# Substitutions in a minibinder against an Actinomadura DUF4352 protein

The target is a DUF4352 domain-containing protein from Actinomadura.

Target sequence: MTPPGQTSPGSSRPTPSPSLVENNGTLESPLSDFKASVLGVSWATTLTDPQNGTTKPKGRYLLVRLALRNITKHPTHPPAHLSLHTADASEYAPEWDQTFGQTVLVGRGKVNDLNPGARTTLVLVYDIPAGTKPKAVAELKL

Starting minibinder: DEDRIRYVFVVRYEDRRGRPREERLTYYAPVDEEGRREFLELLLDFLPFRFGDYLGGHIERITPEPVRRR

The predicted pose of the binder on its target:
């Protein structure tokens, strides 16, 4: 089994998420090109997809389903690095292998460029400690 | 899994601070050609999504490697 969650190579310490710093119109939100809404939030103790088989988290899997519609006049791909913010002020990046498995392989959501007005569904998967309370994904309150 | 082909992707990109990064990603595709082609198309669409928030992200090399050769 390929190790899950090859870590997203990011900056060593990201600036606080724009969605949690109050989007004041001059901040670029990762969702600014989209009309976005939370379709659902669920928990799982395992996830299964054709690539990863059945996997277990270190804590619990949180699945956040997002509907996105491109509201620009240009092809735009969905944002990738949507941080989960929790009540204890922690931030979590998506588990990329499970997000790919659930969004693309199981859900058949499109993650390539969306033409103007086109929509897709993302299934973002996070691995967070039991008892942790999710609050938001980027600027979207859960 | 004995019915899959292992692919190693080497992705080079610059993060948001302009620092060069390299990641080696391993994925498994079905052995049948149609299933493999479909999987690789989906994966190649996903990789730019995963790395599209970084400057200059692109796939430098893909190395297919069969799993459980007989």
């Amino acid at each position: 089994m390929t190790p899950p969650g090859q870590t997203s190579p990011g900056s060593s310490r990201p600036t606080p998420s724009p969605s949690l710093v109050e989007n004041n119109g001059t901040l670029e939100s990762p969702l600014s090109d989209f009309k976005a809404s939370v379709l659902g939030v669920s928990w799982a103790t395992t996830l299964t997809d054709p690539q990863n088989g059945t996997t277990k988290p270190k804590g619990r899997y949180l699945l956040v389903r997002l509907a996105l519609r491109n509201i620009t006049k240009h092809p735009t791909h969905p944002p990738a690095h949507l941080s989960l913010h929790t009540a204890d002020a922690s931030e979590y990046a998506p588990e990329w292998d499970q997000t790919f498995g659930q969004t693309v392989l199981v859900g058949r959501g499109k993650v390539n460029d969306l033409n103007p007005g086109a929509r897709t569904t993302l299934v973002l998967v996070y691995d967070i400690p039991a008892g942790t309370k999710p609050k938001a994904v980027a600027e979207l309150k859960l | 899994d004995e019915d899959r082909i292992r692919y190693v992707f080497v992705v080079r990109y610059e993060d948001r601070r302009g620092r060069p990064r390299e990641e080696r990603l391993t994925y498994y595709a079905p052995v049948d050609e149609e299933g493999r082609r479909e999987f690789l198309e989906l994966l190649l669409d996903f990789l730019p999504f995963r790395f599209g928030d970084y400057l200059g992200g692109h796939i430098e090399r893909i190395t297919p490697e069969p799993v459980r050769r007989r």

All structures and binding changes here are computed, not measured, and reflect how a structure prediction model rates each variant's interface.

## Step 1: Asp38 and Phe42

Problem: What happens with aspartate in place of Glu38 and phenylalanine in place of Leu42, both in the binder's helix?

Solution: The variant ranks lower and has no reliable pose, so the starting design remains the working design. Glu38 forms a salt bridge with target Arg108, and Leu42 rests on target Val104. The shorter aspartate may not reach, or the ring may be too bulky.

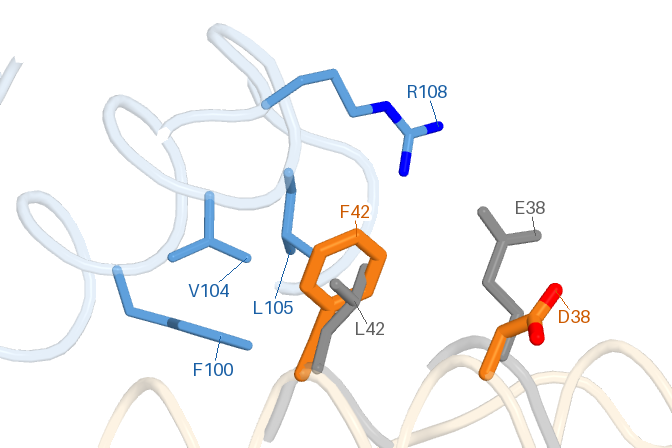
Phe42 and Asp38 overlaid on the earlier pose near target Val104 and Arg108, with old side chains gray, new ones orange and target residues blue. Dashes in these pictures mark polar contacts in a single prediction; the text goes by what most predictions agree on, which may be fewer bonds.

## Step 2: Leu23

Problem: How does the binder fare with leucine in place of Glu23, on its second strand?

Solution: This is a predicted loss, and Glu23 stays. The glutamate has no consistent target contact and the variant's placement is uncertain, so contacts offer no explanation.

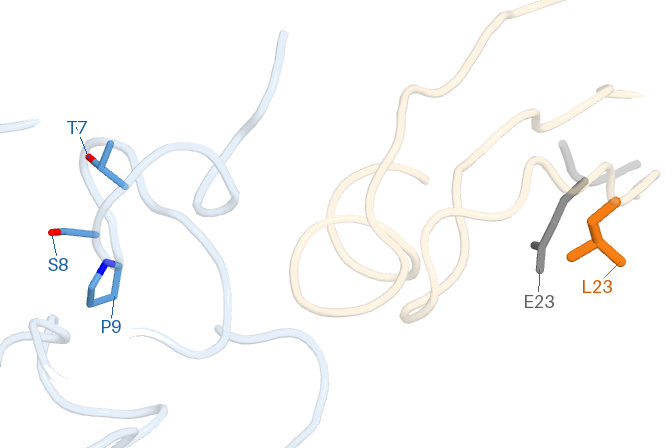
Leucine in place of Glu23, with target Thr7, Ser8 and Pro9.

## Step 3: His4, Asn27 and Leu53

Problem: What if the binder has histidine in place of Arg4, asparagine in place of Tyr27 and leucine in place of Asp53?

Solution: The combination is predicted to be deleterious and is dropped. From the strands, Arg4 hydrogen-bonds to the backbone of target Pro50 and Tyr27 lies against target Gln51. From a loop, Asp53 bonds to the backbone of target Ala80 and touches His81. The variant has no dependable pose, and any of these contacts could matter.

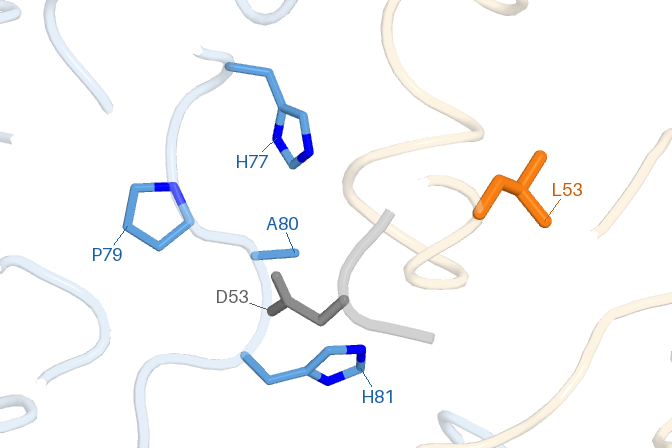
Leu53 overlaid on the earlier pose near target Ala80 and His81.

## Step 4: Val53

Problem: What does valine in place of the binder's Asp53 do alone?

Solution: It is predicted to be neutral, though with an uncertain pose, and Asp53 stays. Valine's side chain cannot hydrogen-bond to target Ala80, so that bond seems to contribute little.

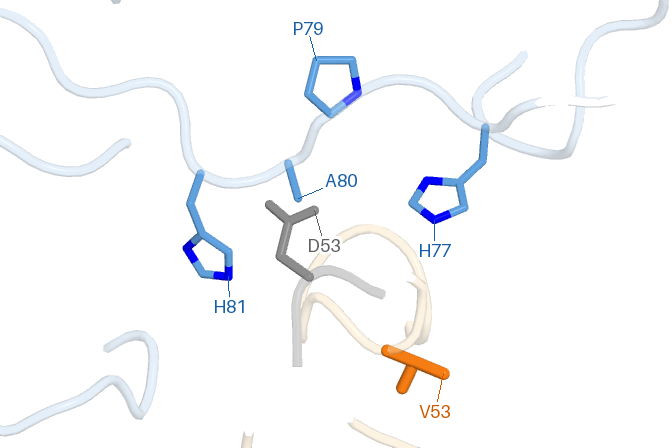
Val53 overlaid on the earlier pose near target Ala80 and His81.

## Step 5: Gln48

Problem: What follows from glutamine in place of Pro48, in the binder's helix?

Solution: A large predicted gain makes this the working design. Neither residue touches the target consistently, so the effect is probably indirect. Proline lacks the backbone NH that a helix uses for hydrogen bonding, and glutamine may steady the segment carrying the binder's Phe46, Phe49 and Arg50.

The pose shifts, and binder Asp53 gains a hydrogen bond to target His77. The binder's Glu38, Phe39 and Phe49 lose their contacts with target Arg108, Gln51 and Trp96, respectively.

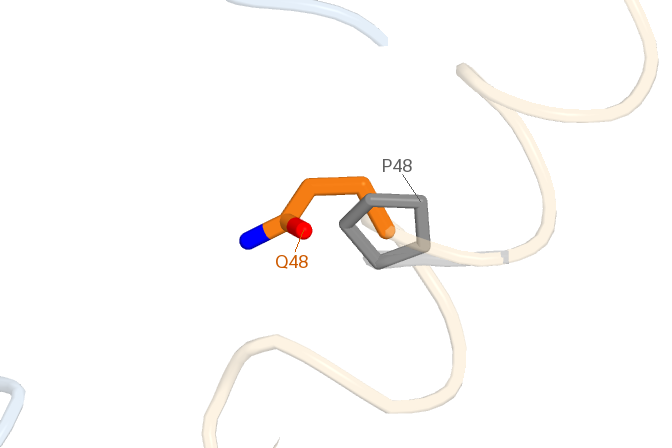
Glutamine in place of Pro48, with the old binder overlaid on the new pose and no target residue near enough to draw.

## Step 6: Leu27, Phe43 and Leu49

Problem: How does the binder respond to leucine in place of Tyr27, phenylalanine in place of Leu43 and leucine in place of Phe49?

Solution: It ranks far lower, with no trustworthy pose, and the working design stands. Tyr27 and Leu43 both meet target Phe100, while Phe49 sits among target Pro78, Pro79, Ala80, Val111 and Leu122. The replacements are all hydrophobic, which suggests that shape matters somewhere in this group.

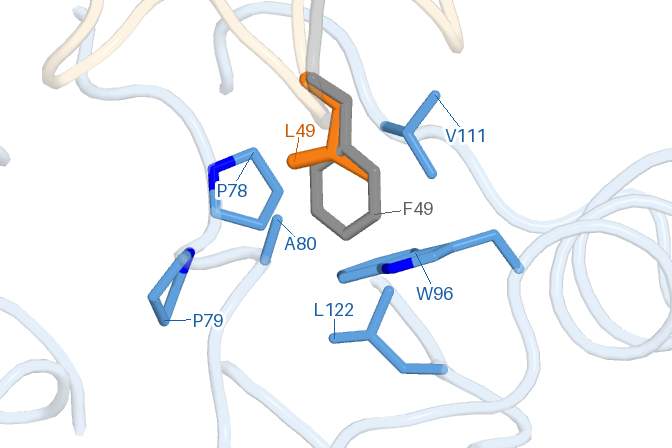
Leu49 overlaid on the earlier pose near target Pro79, Val111 and Leu122.

## Step 7: Met16, Ala43 and Ile49

Problem: What about methionine in place of the binder's Arg16, alanine in place of Leu43 and isoleucine in place of Phe49?

Solution: These are predicted to be highly damaging and are discarded. Arg16, in a loop, only grazes target Glu22 and His81. Alanine may fall short of target Phe100, and isoleucine may underfill the ring's site, but the variant cannot be placed reliably and neither effect is isolated.

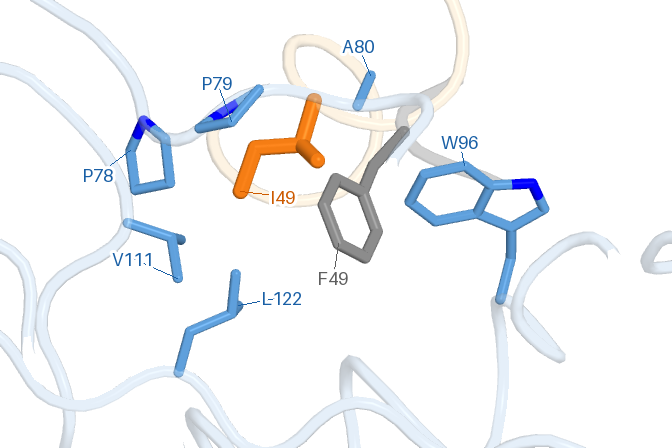
Isoleucine in place of Phe49, with target Pro79, Val111 and Leu122.

## Step 8: Glu28 and Asn43

Problem: What comes of glutamate in place of Tyr28 and asparagine in place of Leu43 in the binder?

Solution: The predicted loss is large and the pose unresolved, so neither is kept. Tyr28 bonds to target Gln51 through its backbone, which glutamate could also do, although the ring may support the fold. Polar asparagine is probably a poor substitute for leucine against target Phe100.

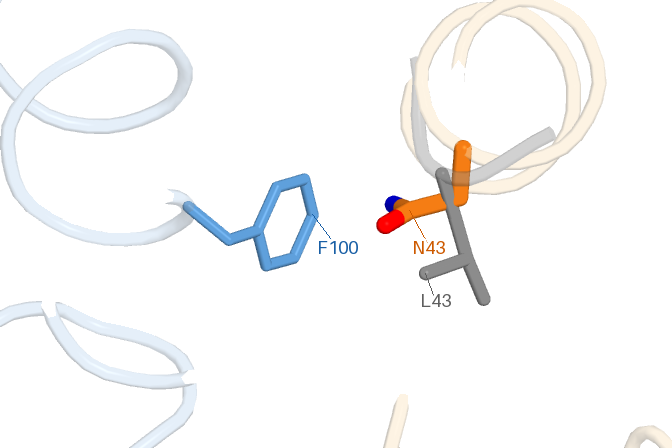
Asn43 overlaid on the earlier pose beside target Phe100.

## Step 9: Ala55, Ala57 and Glu64

Problem: What happens with alanine in place of both Leu55 and Gly57, in a binder loop, and glutamate in place of Pro64, on the third strand?

Solution: The variant ranks higher and becomes the working design. None of the old residues has a lasting target contact. Now Ala55 brushes target Glu22, Ala57 brushes target Leu20, and Glu64 leans on target Thr7.

As the pose shifts, the binder engages the target's N-terminal segment: binder Arg36 bonds to the backbone of target Gly5, and binder Leu40 and Leu44 meet target Pro4. This added surface may help, but no single substitution can be credited.

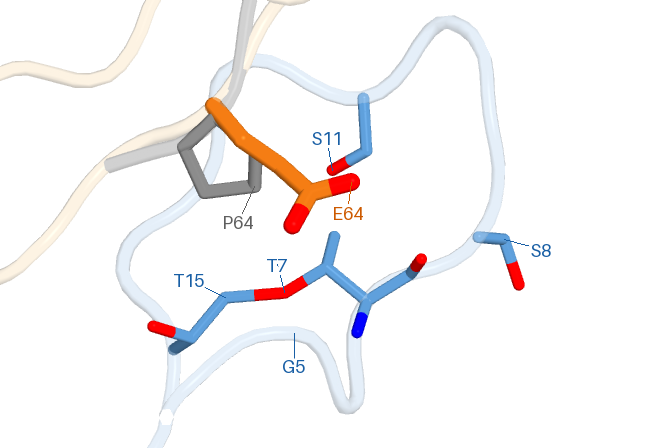
Glutamate in place of Pro64 near target Gly5 and Thr7, with the old binder overlaid on the new pose.

## Step 10: Lys16 and Phe50

Problem: How does the binder do with lysine in place of Arg16 and phenylalanine in place of helical Arg50?

Solution: The pair is predicted to be strongly deleterious and is set aside. Lys16 loses arginine's contact with target Leu27. Phe50 keeps the backbone bond to target His81 and the contact with Trp96, and adds packing against Ala80, His81 and Pro94. Binder Leu25 also reaches target Trp96, but the shifted pose loses the contacts with target Pro4 and Gly5. More local packing need not improve the whole interface.

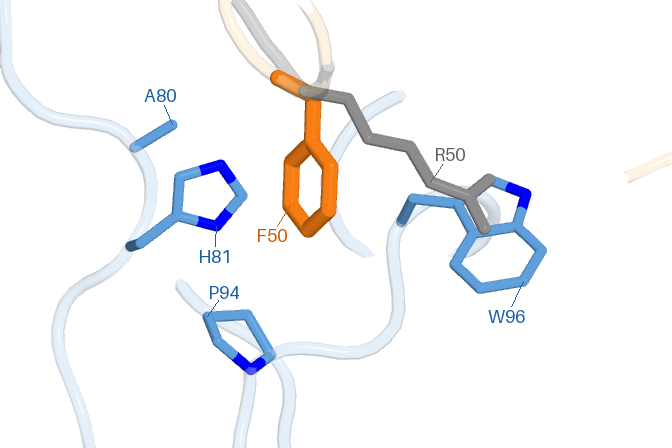
Phenylalanine in place of Arg50 near target His81 and Trp96, with the old binder overlaid on the new pose.

## Step 11: Ala31, Lys48 and Arg64

Problem: What results from alanine in place of the binder's Val31, lysine in place of Gln48 and arginine in place of Glu64?

Solution: The set is predicted to be tolerated, and the working design is unchanged. Loop position 31 has no stable target contact either way. Gln48 by now hydrogen-bonds to target Asn23 and the backbone of Val21, whereas Lys48 lies against target Leu20 and Glu22. Arg64 leaves target Thr7.

The contacts with target Pro4 and Gly5 disappear, while binder Val11, Leu47 and Phe51 gather on target Leu20. One hydrophobic patch may compensate for another.

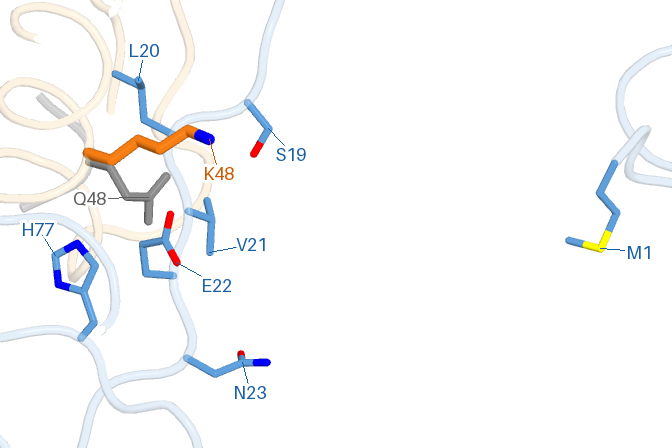
Lysine in place of Gln48, with target Leu20, Val21, Glu22 and Asn23.

## Step 12: Lys50 and Arg60

Problem: What is the effect of lysine in place of Arg50 and arginine in place of Glu60, on the binder's third strand?

Solution: A large predicted loss rules the pair out. Lys50 preserves the contacts with target His81 and Trp96, but Arg60 lacks Glu60's backbone bond to target Ser17, and the contacts with target Pro4 and Gly5 vanish. The charge reversal may displace the strand, or lysine may be an imperfect stand-in for arginine.

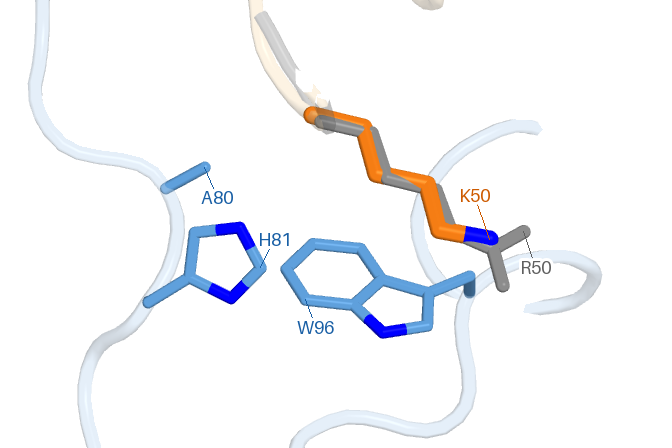
Lysine in place of Arg50, with target Ala80, His81 and Trp96.

## Step 13: Glu57

Problem: What does glutamate in place of Ala57 do in the binder's loop?

Solution: The variant ranks about level, and Ala57 stays. The light touch on target Leu20 goes and the binder adopts a different pose, suggesting that this contact is dispensable and the placement somewhat uncertain.

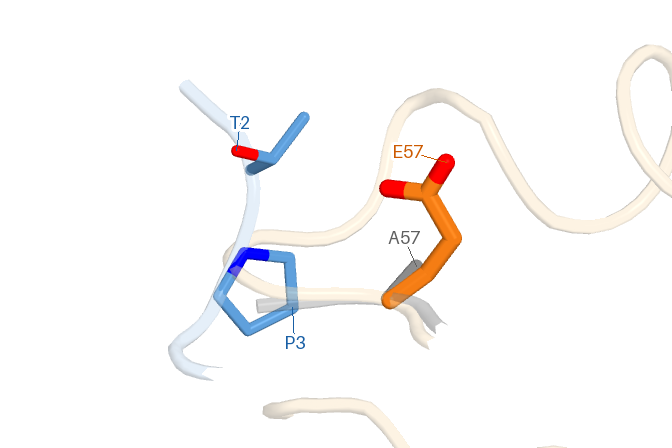
Glutamate in place of Ala57 near target Thr2 and Pro3, with the old binder overlaid on the new pose.

## Step 14: Arg39 and Leu69

Problem: What if the binder carries arginine in place of helical Phe39 and leucine in place of Arg69, near its C-terminus?

Solution: It ranks lower, and both are dropped. Phe39 nestles against target Gln51 and Phe100, while Arg39 meets target Leu105 instead. Leu69 loses arginine's bond to the backbone of target Gln51. Binder Tyr27 gains a bond to target Asp97, but the contacts with target Pro4 and Gly5 go. Trading a ring for a charge beside target Phe100 is a plausible cause.

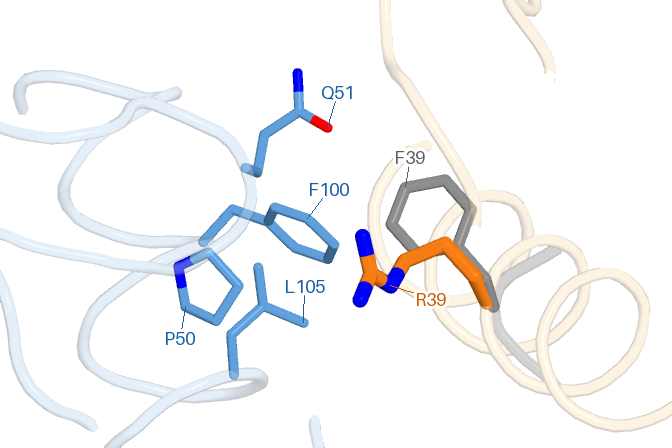
Arginine in place of Phe39, with target Gln51, Phe100 and Leu105.

## Step 15: Met51 and Lys69

Problem: How do methionine in place of Phe51, in the binder's helix, and lysine in place of Arg69 fare?

Solution: They are predicted to be severely damaging and are not kept. Lys69 retains the bond to target Gln51, and Met51 gives up only a faint contact with target Leu20. The pose moves off target Pro4 and Gly5. The local changes hardly explain so large a drop, though Phe51 might support the binder's fold.

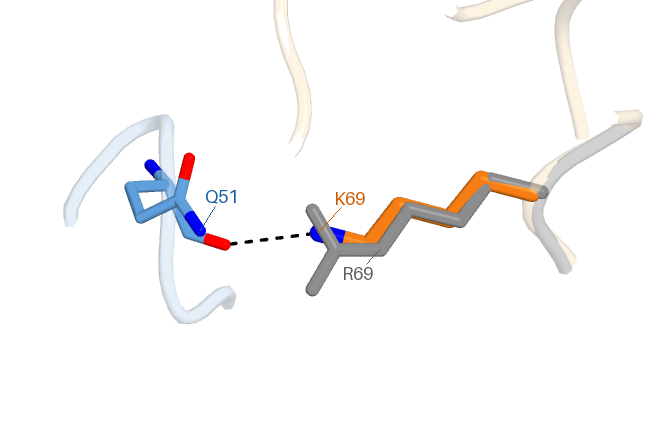
Lysine in place of Arg69 beside target Gln51, with the old binder overlaid on the new pose.

## Step 16: Ser46

Problem: What happens with serine in place of Phe46, in the binder's helix?

Solution: The variant ranks far lower and has no credible pose, so Phe46 stays. Its ring fits among target Trp96, Thr99, Phe100 and Val111. Small, polar serine presumably leaves this largely hydrophobic site empty, and here the loss belongs to one substitution.

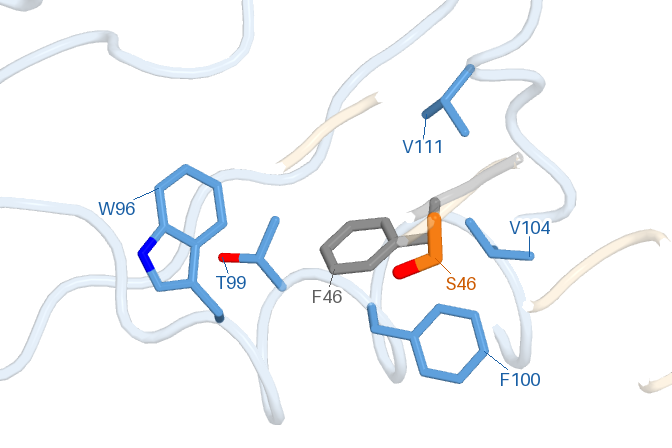
Ser46 overlaid on the earlier pose near target Trp96, Phe100 and Val111.

## Step 17: Pro48 and Pro64

Problem: What follows from proline in place of both Gln48 and Glu64 in the binder?

Solution: The result is a large predicted loss, and the working design holds. Pro48 trades the bonds to target Val21 and Asn23 for a backbone bond to target His77, and Pro64 leaves target Thr7. Binder Asp53 settles on target His81, while the contacts with target Pro4 and Gly5 are lost. This fits the idea that proline disturbs the helix, although Pro64 may contribute.

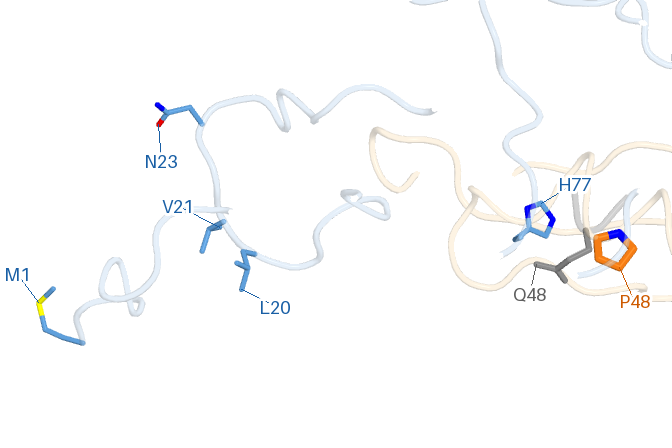
Proline in place of Gln48, with target Val21, Asn23 and His77.

## Step 18: Leu66 and Ala69

Problem: What comes of leucine in place of Pro66, on the binder's third strand, and alanine in place of Arg69?

Solution: The pair is predicted to be beneficial and joins the working design. Pro66's contact with target Gly10 and Arg69's bond to target Gln51 both go, as does binder Arg36's bond to target Gly5. Contacts therefore do not explain the gain, though leucine may suit the strand better than proline.

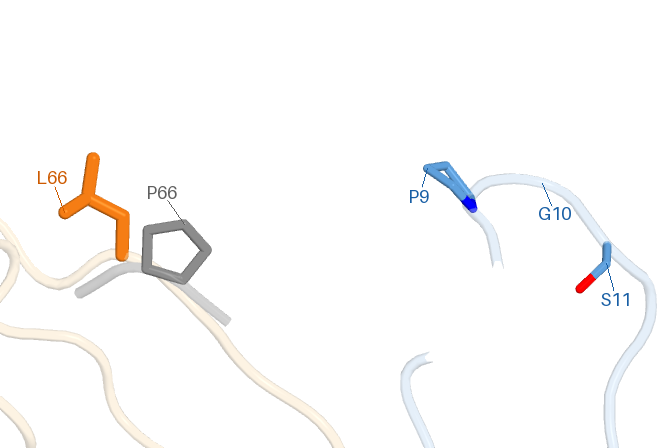
Leucine in place of Pro66, with target Pro9, Gly10 and Ser11.

## The resulting design

The best design overall carries Gln48, Ala55, Ala57, Glu64, Leu66 and Ala69. It ranks far higher than the start, and its interface is predicted with confidence.

Final sequence: DEDRIRYVFVVRYEDRRGRPREERLTYYAPVDEEGRREFLELLLDFLQFRFGDYAGAHIERITEELVRAR

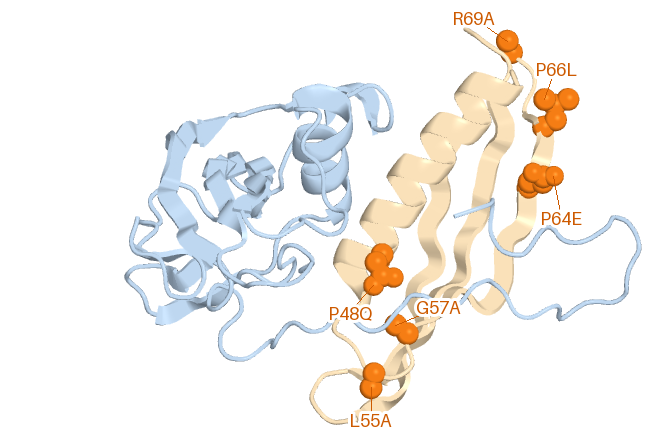
The final complex, with the target pale blue, the binder pale orange and side chains that differ from the start as orange spheres.

## What this target wants

The predictions favor a helix that presents large hydrophobic side chains. The clearest case is binder Phe46, against target Trp96, Phe100 and Val111. Binder Phe49 covers the target's Pro78 to Ala80, Val111 and Leu122, while binder Tyr27, Phe39 and Leu43 surround target Phe100 and binder Leu42 meets target Val104. These are worth keeping, as is binder Arg50 at target His81 and Trp96, although each was changed only in combination.

At binder position 48, the predictions favor glutamine, which suits a helix and can hydrogen-bond to target Val21 and Asn23. Lysine is tolerated there in combination. At the edge, binder Phe9, Leu44 and Ile62 offer nonpolar surface to target Pro4, and binder Ile59 meets target Leu20, but the target's N-terminal contacts vary between poses and are less certain. Binder positions 57 and 69 appear not to need their target contacts.

The predictions argue against proline at binder position 48, a small polar residue at 46 and, more tentatively, shrinking or adding polarity to the hydrophobic side chains around target Phe100.